# A nanobody against the protease Prp

A helical tyrosine marks this site on Prp, the ribosomal processing cysteine protease of Acidaminococcaceae. A glutamate lies one turn along the helix, and a proline-containing loop leads from there into a neighbouring strand.

Target sequence: MITIDLYRNHKGEITGFRSQGHAGDAPAGESVICAWVSAATQMALVGLEQQLKYPVDYQVDQDKGVLQVTLQRTPDIKTQTLLGSMETVLYQLAEQCPQDVRIREHGGEMNV

Starting nanobody: EVQLVESGGGLVQAGGSLRLSCVASGIDVSDDTLAWYRQPPGNERDWVATISEYYTRYADSVKGRFTVSRDNAKNTLYLQMNSLEPEDTATYYCWDQNNQIWGQGTLVTVSS

Predicted complex (target, then binder):
Amino acid sequence: MITIDLYRNHKGEITGFRSQGHAGDAPAGESVICAWVSAATQMALVGLEQQLKYPVDYQVDQDKGVLQVTLQRTPDIKTQTLLGSMETVLYQLAEQCPQDVRIREHGGEMNV
Amino acid sequence: EVQLVESGGGLVQAGGSLRLSCVASGIDVSDDTLAWYRQPPGNERDWVATISEYYTRYADSVKGRFTVSRDNAKNTLYLQMNSLEPEDTATYYCWDQNNQIWGQGTLVTVSS
């Protein structure tokens, strides 16, 4: 099970994320699921850190399959374009593969 | 015993409406991420809609026609289906992300 934690501020802007776990015990097709998650999350990190030169804090633990990224400044339209694109891809994957990928939301406006 | 039980399926004419219910027993789903899936005859299971504390999402094929909602006092998830089309014919399943539990399904048949 891969767990994605999305962190949001009160405006609903993504301020960070954590990807954790592996698609364990999976048939051969589910190794593709790990690759999709890695591609989406790493593209967001590269976009933030290398392309935008945006200040981020991140931690990687390859043995536990952990990547955690936190914005160090107020979000803007550029950060939200990258993180929003990552979020869209990850939601589509979780919807198609609910036993392999789950998304948890932290903060933001609650549905009533 | 922990289970999800769908109901409200049946035969309906194209353009008609149905409301599906999913009652949870043995667990409290008040803070859970809950979803509807459907499996058309002879096809793979497709995602329909998701509701959580923070968001509601719909597949493009049902957006504007279907509404997911919940009644936490009754521990129940609903799917209001309007403007039904023959391609909406499927067995509809509810799913709880937090507990990783599927319901047994309820059949919806939309005739032209």

Numbering runs sequentially along each chain, without an antibody scheme. All structures, and all judgments of whether binding rose, fell or held, were computed rather than measured.

At the start, the binder's framework residues Y37 and W47 met target E95, while its Y37, W95 and W102 lay against target P98. CDR2 reached target Y91, E95 and the C-terminal stretch, and CDR3 reached target R102 and I103. All edits below are to the binder.

## Candidate 1: S30E, Q97R

The model suggested that S30E with Q97R left affinity lower than before. No reliable pose emerged. S30 in CDR1 had made no lasting contact, but Q97 in CDR3 had rested against target R102 and hydrogen-bonded to the backbone of target I103. A second arginine there may have been repelled. The starting design was kept.

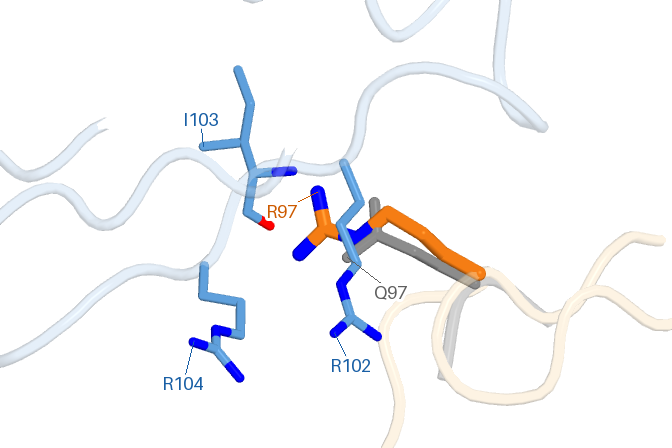
Q97R laid onto the earlier pose near target R102, I103 and R104, with the old side chain gray, the new one orange and target residues blue. Each close-up shows one of several predicted models, with close polar atoms joined by dashes; some don't hold up in repeat predictions, and the text doesn't count them.

## Candidate 2: Y55L, R57T, W95S

Next to the starting design, the Y55L, R57T and W95S variant was predicted to bind worse. Its placement was uncertain. The edits removed an aromatic ring from target Y91 and E105, a salt bridge to target E95, and the tryptophan covering target P98. Any of these losses could have mattered, and none was carried forward.

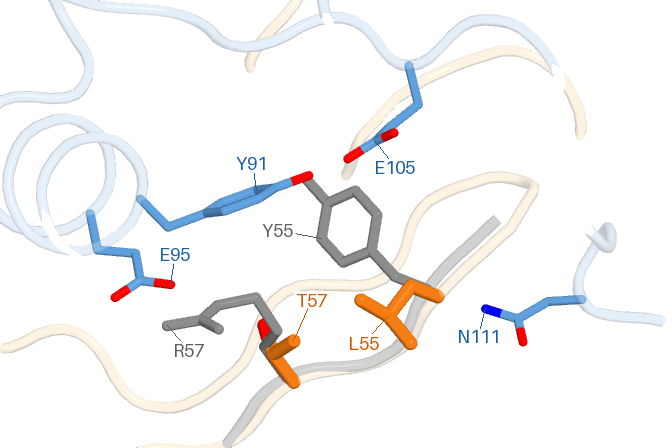
Y55L and R57T laid onto the earlier pose near target Y91, E95 and E105.

## Candidate 3: S52R, Y55F

With S52R and Y55F, binding was expected to decrease. Both original CDR2 residues had hydrogen-bonded to target N111 through their backbones, which a side-chain swap need not disturb, yet the variant could not be placed with confidence. Phenylalanine lacks only a hydroxyl, so the much bulkier arginine was a plausible, unproven cause. The starting design stayed.

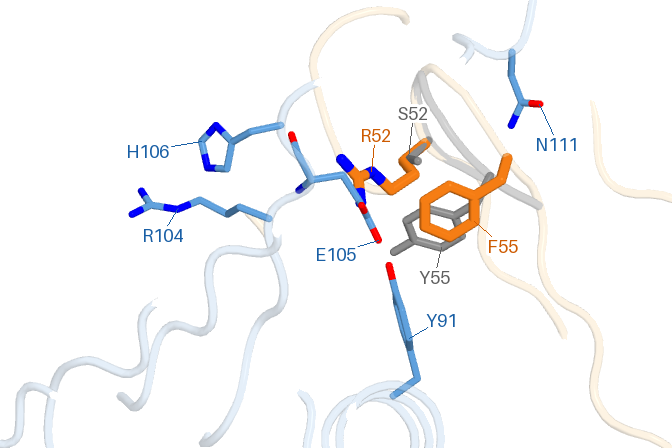
S52R and Y55F laid onto the earlier pose near target Y91, E105 and N111.

## Candidate 4: Y54M, Y55I

When Y54M and Y55I were introduced, predicted binding improved. Binder M54 kept contact with target E105 and G107, exchanging G108 and M110 for H106. Binder I55 stayed against target Y91 but gave up E105 and the hydrogen bond to N111. A compact hydrophobic side chain may have suited the Y91 ring, although the contacts did not clearly explain the gain. This became the best design so far.

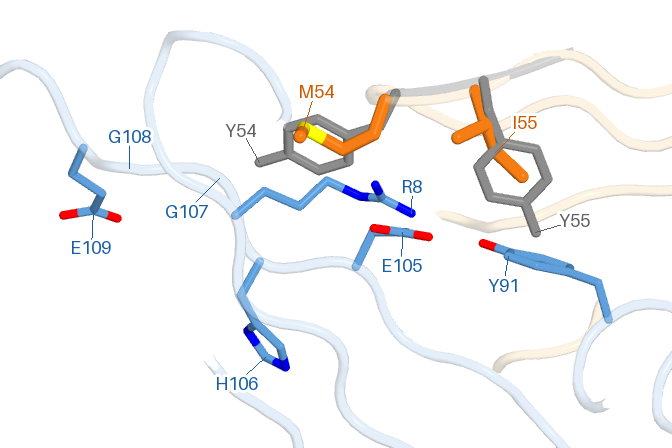
Y54M and Y55I beside target Y91, E105, H106 and G107.

## Candidate 5: I55T, R57K, N98D

Following I55T, R57K and N98D, modelled binding was sharply reduced. No dependable pose was found. Binder I55 and R57 had both leaned on target Y91, with R57 also pairing with target E95, whereas binder N98 had only grazed target R102. A polar threonine and a lysine lacking arginine's flat guanidinium may have covered the ring poorly. The edits were dropped.

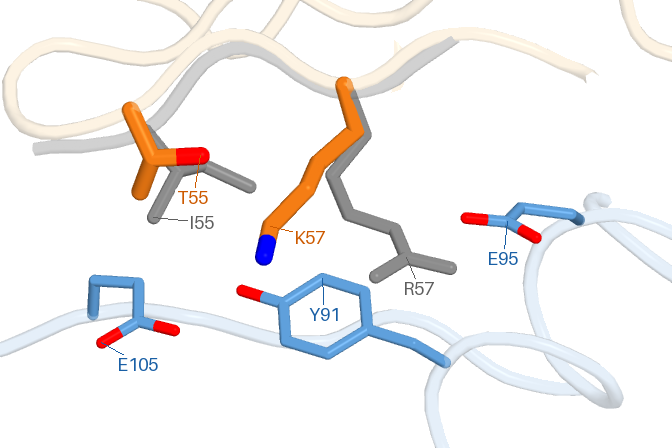
I55T and R57K laid onto the earlier pose near target Y91, E95 and E105.

## Candidate 6: T33V, E53N, N98D

Computationally, the binder carrying T33V, E53N and N98D compared favorably with the best design so far. V33 in CDR1 brushed target I103 and E105, where threonine had made no regular contact. Binder position 53 stayed clear of the target, D98 still only grazed target R102, and M54 lost target G107. An acid near that arginine might have helped, but such light contacts left the gain largely unexplained. All three edits were carried forward.

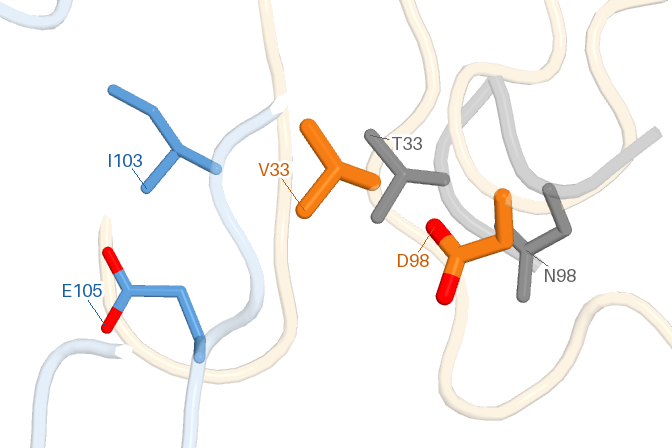
T33V and N98D with target I103 and E105.

## Candidate 7: T50V, S52H

The model suggested that T50V with S52H left affinity far lower than before. The complex could not be confidently modelled. Binder T50 had sat just within reach of target Y91 and E95, and S52 near target E105. Valine removed a hydroxyl near an acid, and histidine added a ring where room may have been scarce. Neither was kept.

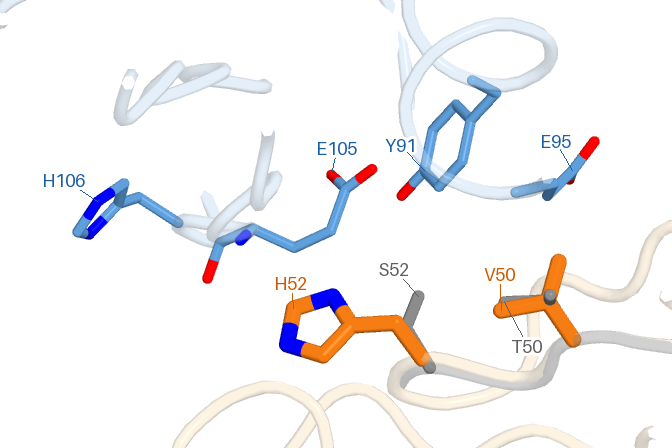
T50V and S52H laid onto the earlier pose near target Y91, E95 and E105.

## Candidate 8: I55M, R57S

Next to the best design so far, the I55M and R57S variant was predicted to bind much worse. It had no trustworthy pose. Serine could neither replace the arginine's salt bridge to target E95 nor offer much surface to target Y91, and flexible methionine may have fitted that ring less well than isoleucine. The pair was discarded.

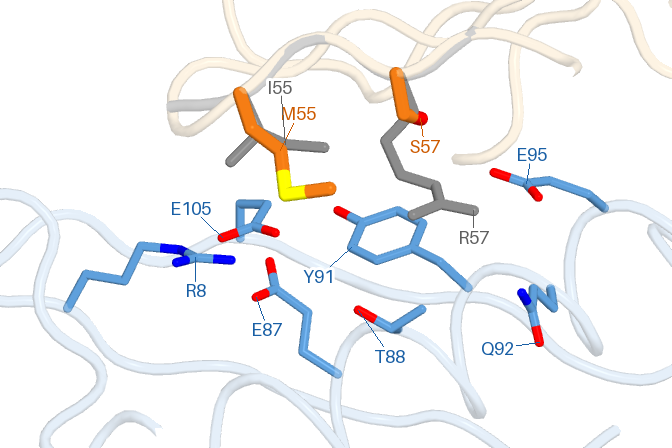
I55M and R57S laid onto the earlier pose near target Y91 and E95.

## Candidate 9: S52A, Q97Y

With S52A and Q97Y, binding was expected to increase greatly. Binder Y97 gave up glutamine's hydrogen bond to the target I103 backbone and bonded instead to the backbone of target A94 and E95, its ring lying against A94, P98 and R102. Binder A52 only skimmed target Y91 and E105.

Elsewhere, binder V33 settled against target E105, I55 reached target R8, and D98 formed a backbone hydrogen bond to target R102. Tyrosine seemed well shaped to span the helix end and the strand, though its effect was not isolated. This became the best design so far.

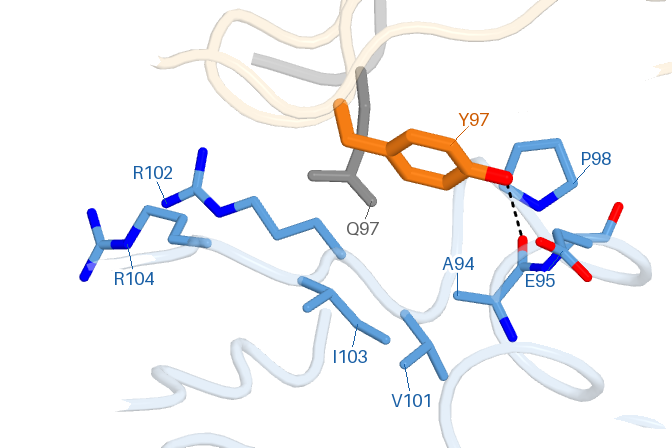
Q97Y among target A94, E95, P98, R102 and I103.

## Candidate 10: M54Y, Y97Q

When M54Y and Y97Q were introduced, predicted binding held about steady. Binder M54, by then touching target G12 and G108, gave way to a tyrosine against target R8 and G12. Binder Q97 recovered its bond to the target I103 backbone but left A94, E95 and P98. Binder V33 also lost target E105, and W95 lost target Q99. A gain at one position may have offset a loss at the other. Candidate 9 was retained.

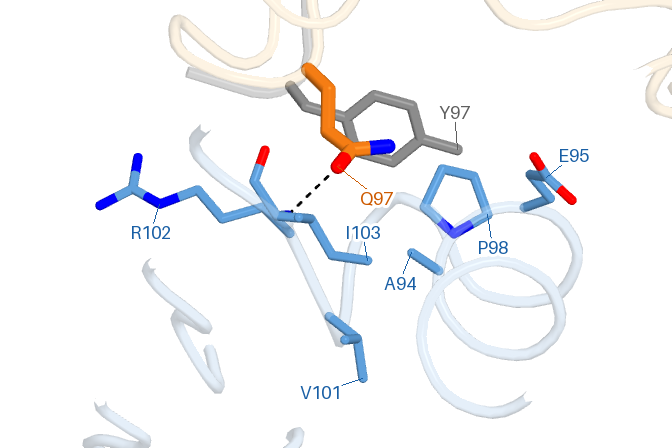
Y97Q near target A94, E95, P98, R102 and I103.

## Candidate 11: V33Y, R57D, Y97Q

Following V33Y, R57D and Y97Q, modelled binding was greatly reduced. No convincing pose remained. Aspartate put a negative charge where arginine had paired with target E95, and tyrosine may have crowded valine's place against target E105. These seemed likelier causes than Y97Q, which candidate 10 had tolerated. None was adopted.

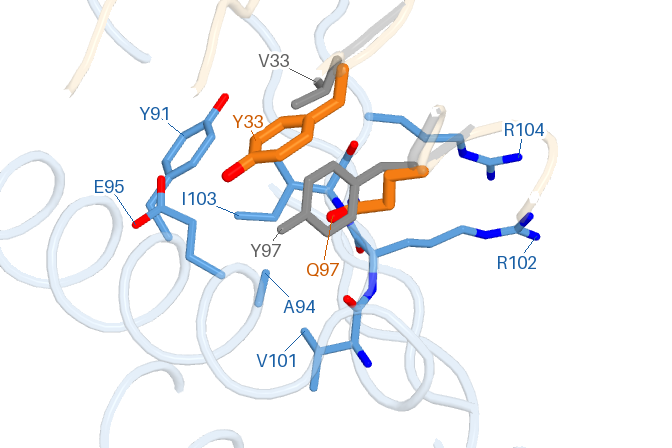
V33Y and Y97Q laid onto the earlier pose near target Y91, A94, R102 and I103.

## Candidate 12: I55T, T56N

Computationally, the binder carrying I55T and T56N compared very unfavorably with the best design so far. The pose shifted. Binder position 55 left target R8 and Y91, and both new residues merely brushed target N111. Binder V33 lost target E105, and Y97 lost target R102. Since T56 had held no lasting contact by this stage, the loss of isoleucine's hydrophobic surface was the likelier cause. Candidate 9 stood.

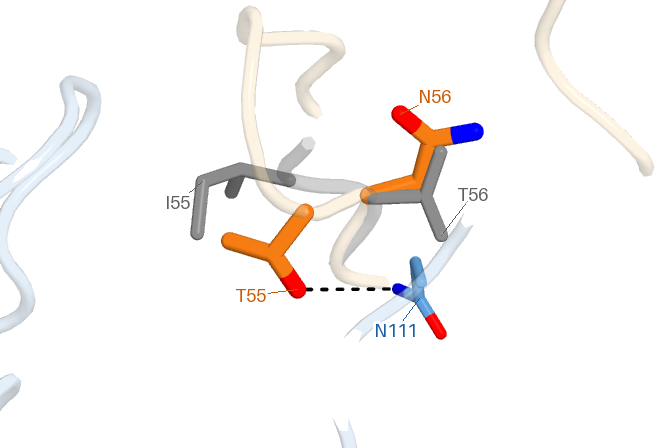
I55T and T56N near target N111, with the old binder laid onto the new pose.

## Candidate 13: T50I, Y97I

The model suggested that T50I with Y97I left affinity much lower than before. The binder's position became uncertain. Its T50 had come to rest against target Y91 and hydrogen-bond to target E95, while Y97 had bonded to the target backbone at the helix end. Isoleucine has no hydroxyl to serve either role, which may explain the decline. Both edits were dropped.

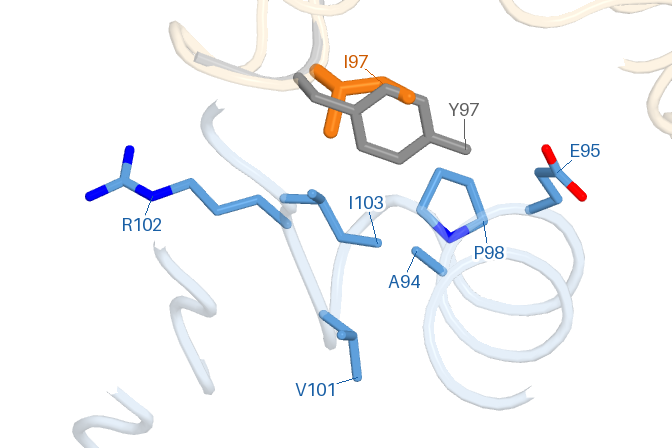
Y97I laid onto the earlier pose near target A94, E95, P98 and R102.

## Candidate 14: A52S, M54Y

Next to the best design so far, the A52S and M54Y variant was predicted to bind better. Binder S52 skimmed target Y91 and E105, just as alanine had. Binder Y54 lay against target R8, G12 and E105 and hydrogen-bonded to the target G107 backbone, where methionine had met only G12 and G108.

Binder I55 lost target R8, and Y97 lost its bond to target E95. The broader contact pointed to Y54, consistent with an offsetting gain in candidate 10, but did not exclude a role for serine. This became the best design so far.

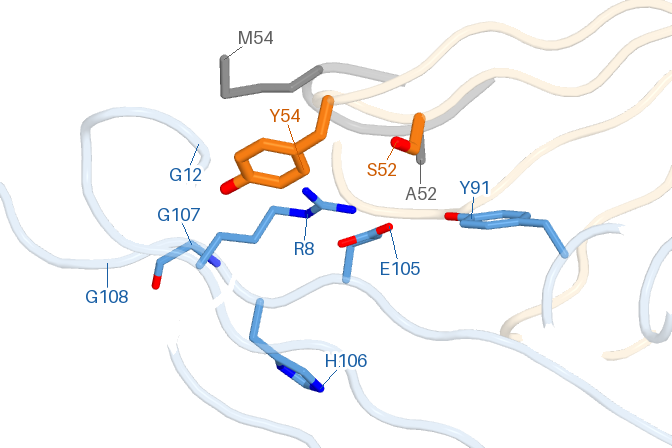
A52S and M54Y beside target R8, G12, Y91, E105 and G107.

## Candidate 15: T50R, S52L, Y54I

With T50R, S52L and Y54I, binding was expected to decrease steeply. No pose could be trusted. Large side chains replaced small ones facing target Y91, E95 and E105, probably crowding them, and isoleucine could not supply tyrosine's side-chain hydrogen bonding near target G107. Candidate 14 was kept.

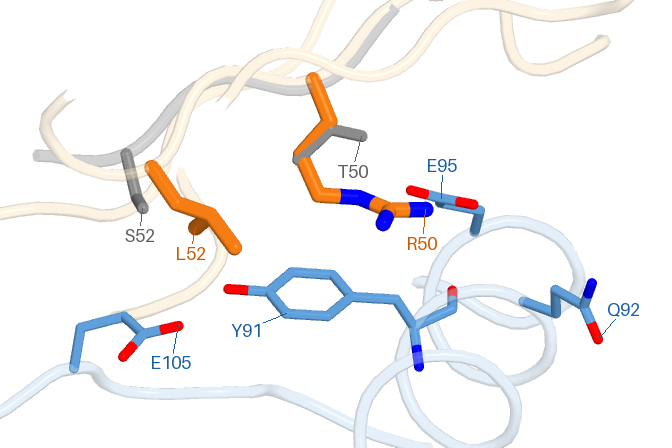
T50R and S52L laid onto the earlier pose near target Y91, E95 and E105.

## Candidate 16: Y97K, D98Y

When Y97K and D98Y were introduced, predicted binding declined sharply. The model found no secure placement. Binder Y97 had lain against target A94, P98 and R102, and D98 against target R104. Adding a positive charge and removing a negative one probably suited these arginines poorly, echoing candidate 1. Neither edit was retained.

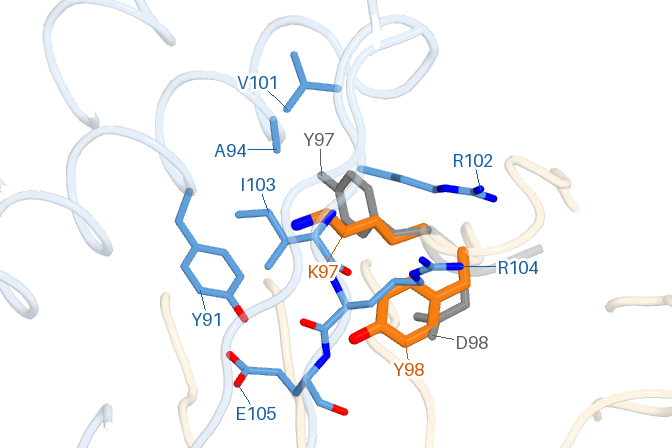
Y97K and D98Y laid onto the earlier pose near target A94, R102 and R104.

## Candidate 17: S52T, R57K

Following S52T and R57K, modelled binding was reduced. Binder K57 kept the salt bridge to target E95 and contact with target Y91, but no longer nestled against E95. Binder T52 pressed on target E105. Meanwhile, binder T50 lost both Y91 and its bond to E95, and Y97 lost target R102. Preserving the charge was apparently not enough, though either edit could have loosened these neighbours. Both were set aside.

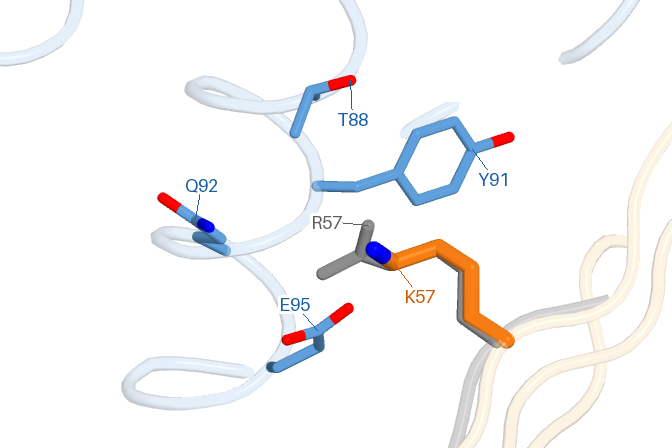
R57K beside target Y91 and E95.

## Candidate 18: V33I, I55P

Computationally, the binder carrying V33I and I55P compared very unfavorably with the best design so far. Its pose was unresolved. Binder V33 had lightly touched target Y91 and I103 through E105, so a larger residue may not have fitted. Proline removed isoleucine's contact surface for target Y91 and could have distorted CDR2. The edits were not kept.

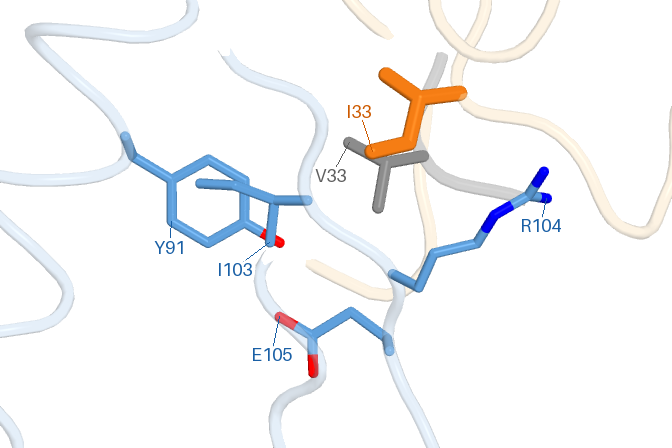
V33I laid onto the earlier pose near target Y91, I103, R104 and E105.

## What this target wants from a binder

Candidate 14 was the best design overall, with a confidently modelled interface and predicted binding far better than at the start. It carried T33V, E53N, Y55I, Q97Y and N98D.

Final sequence: EVQLVESGGGLVQAGGSLRLSCVASGIDVSDDVLAWYRQPPGNERDWVATISNYITRYADSVKGRFTVSRDNAKNTLYLQMNSLEPEDTATYYCWDYDNQIWGQGTLVTVSS

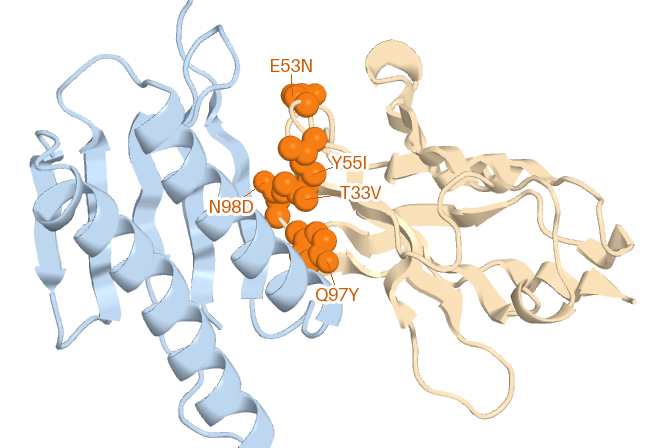
The final complex, with the target pale blue, the binder pale orange and side chains that differ from the start as orange spheres.

Every candidate combined edits, so individual preferences remain inferences. Around target Y91 and E95, the predictions favor a hydrophobic isoleucine at binder position 55, a small hydrogen-bonding threonine at 50, and an arginine at 57 that both covers the ring and pairs with the acid. Binder Y37, W47, W95 and W102 supply aromatic surface around target E95 and P98, and binder Q100 adds contact with target M1 and a bond to the P98 backbone.

On either flank, the predictions favor tyrosines that combine ring contact with a hydrogen bond to target backbone: binder Y54 near target R8, G12 and G107, and binder Y97 near target A94, P98 and R102. Methionine at 54 and glutamine at 97 were workable alternatives. Aspartate at binder 98 appears to suit target R102 and R104.

The predictions favor keeping binder position 52 as small as serine or alanine, and position 33 no larger than valine. They disfavor positive charge at binder 97, loss of the hydroxyl or added bulk at 50, a polar threonine or a proline at 55, and any of the tested replacements for R57.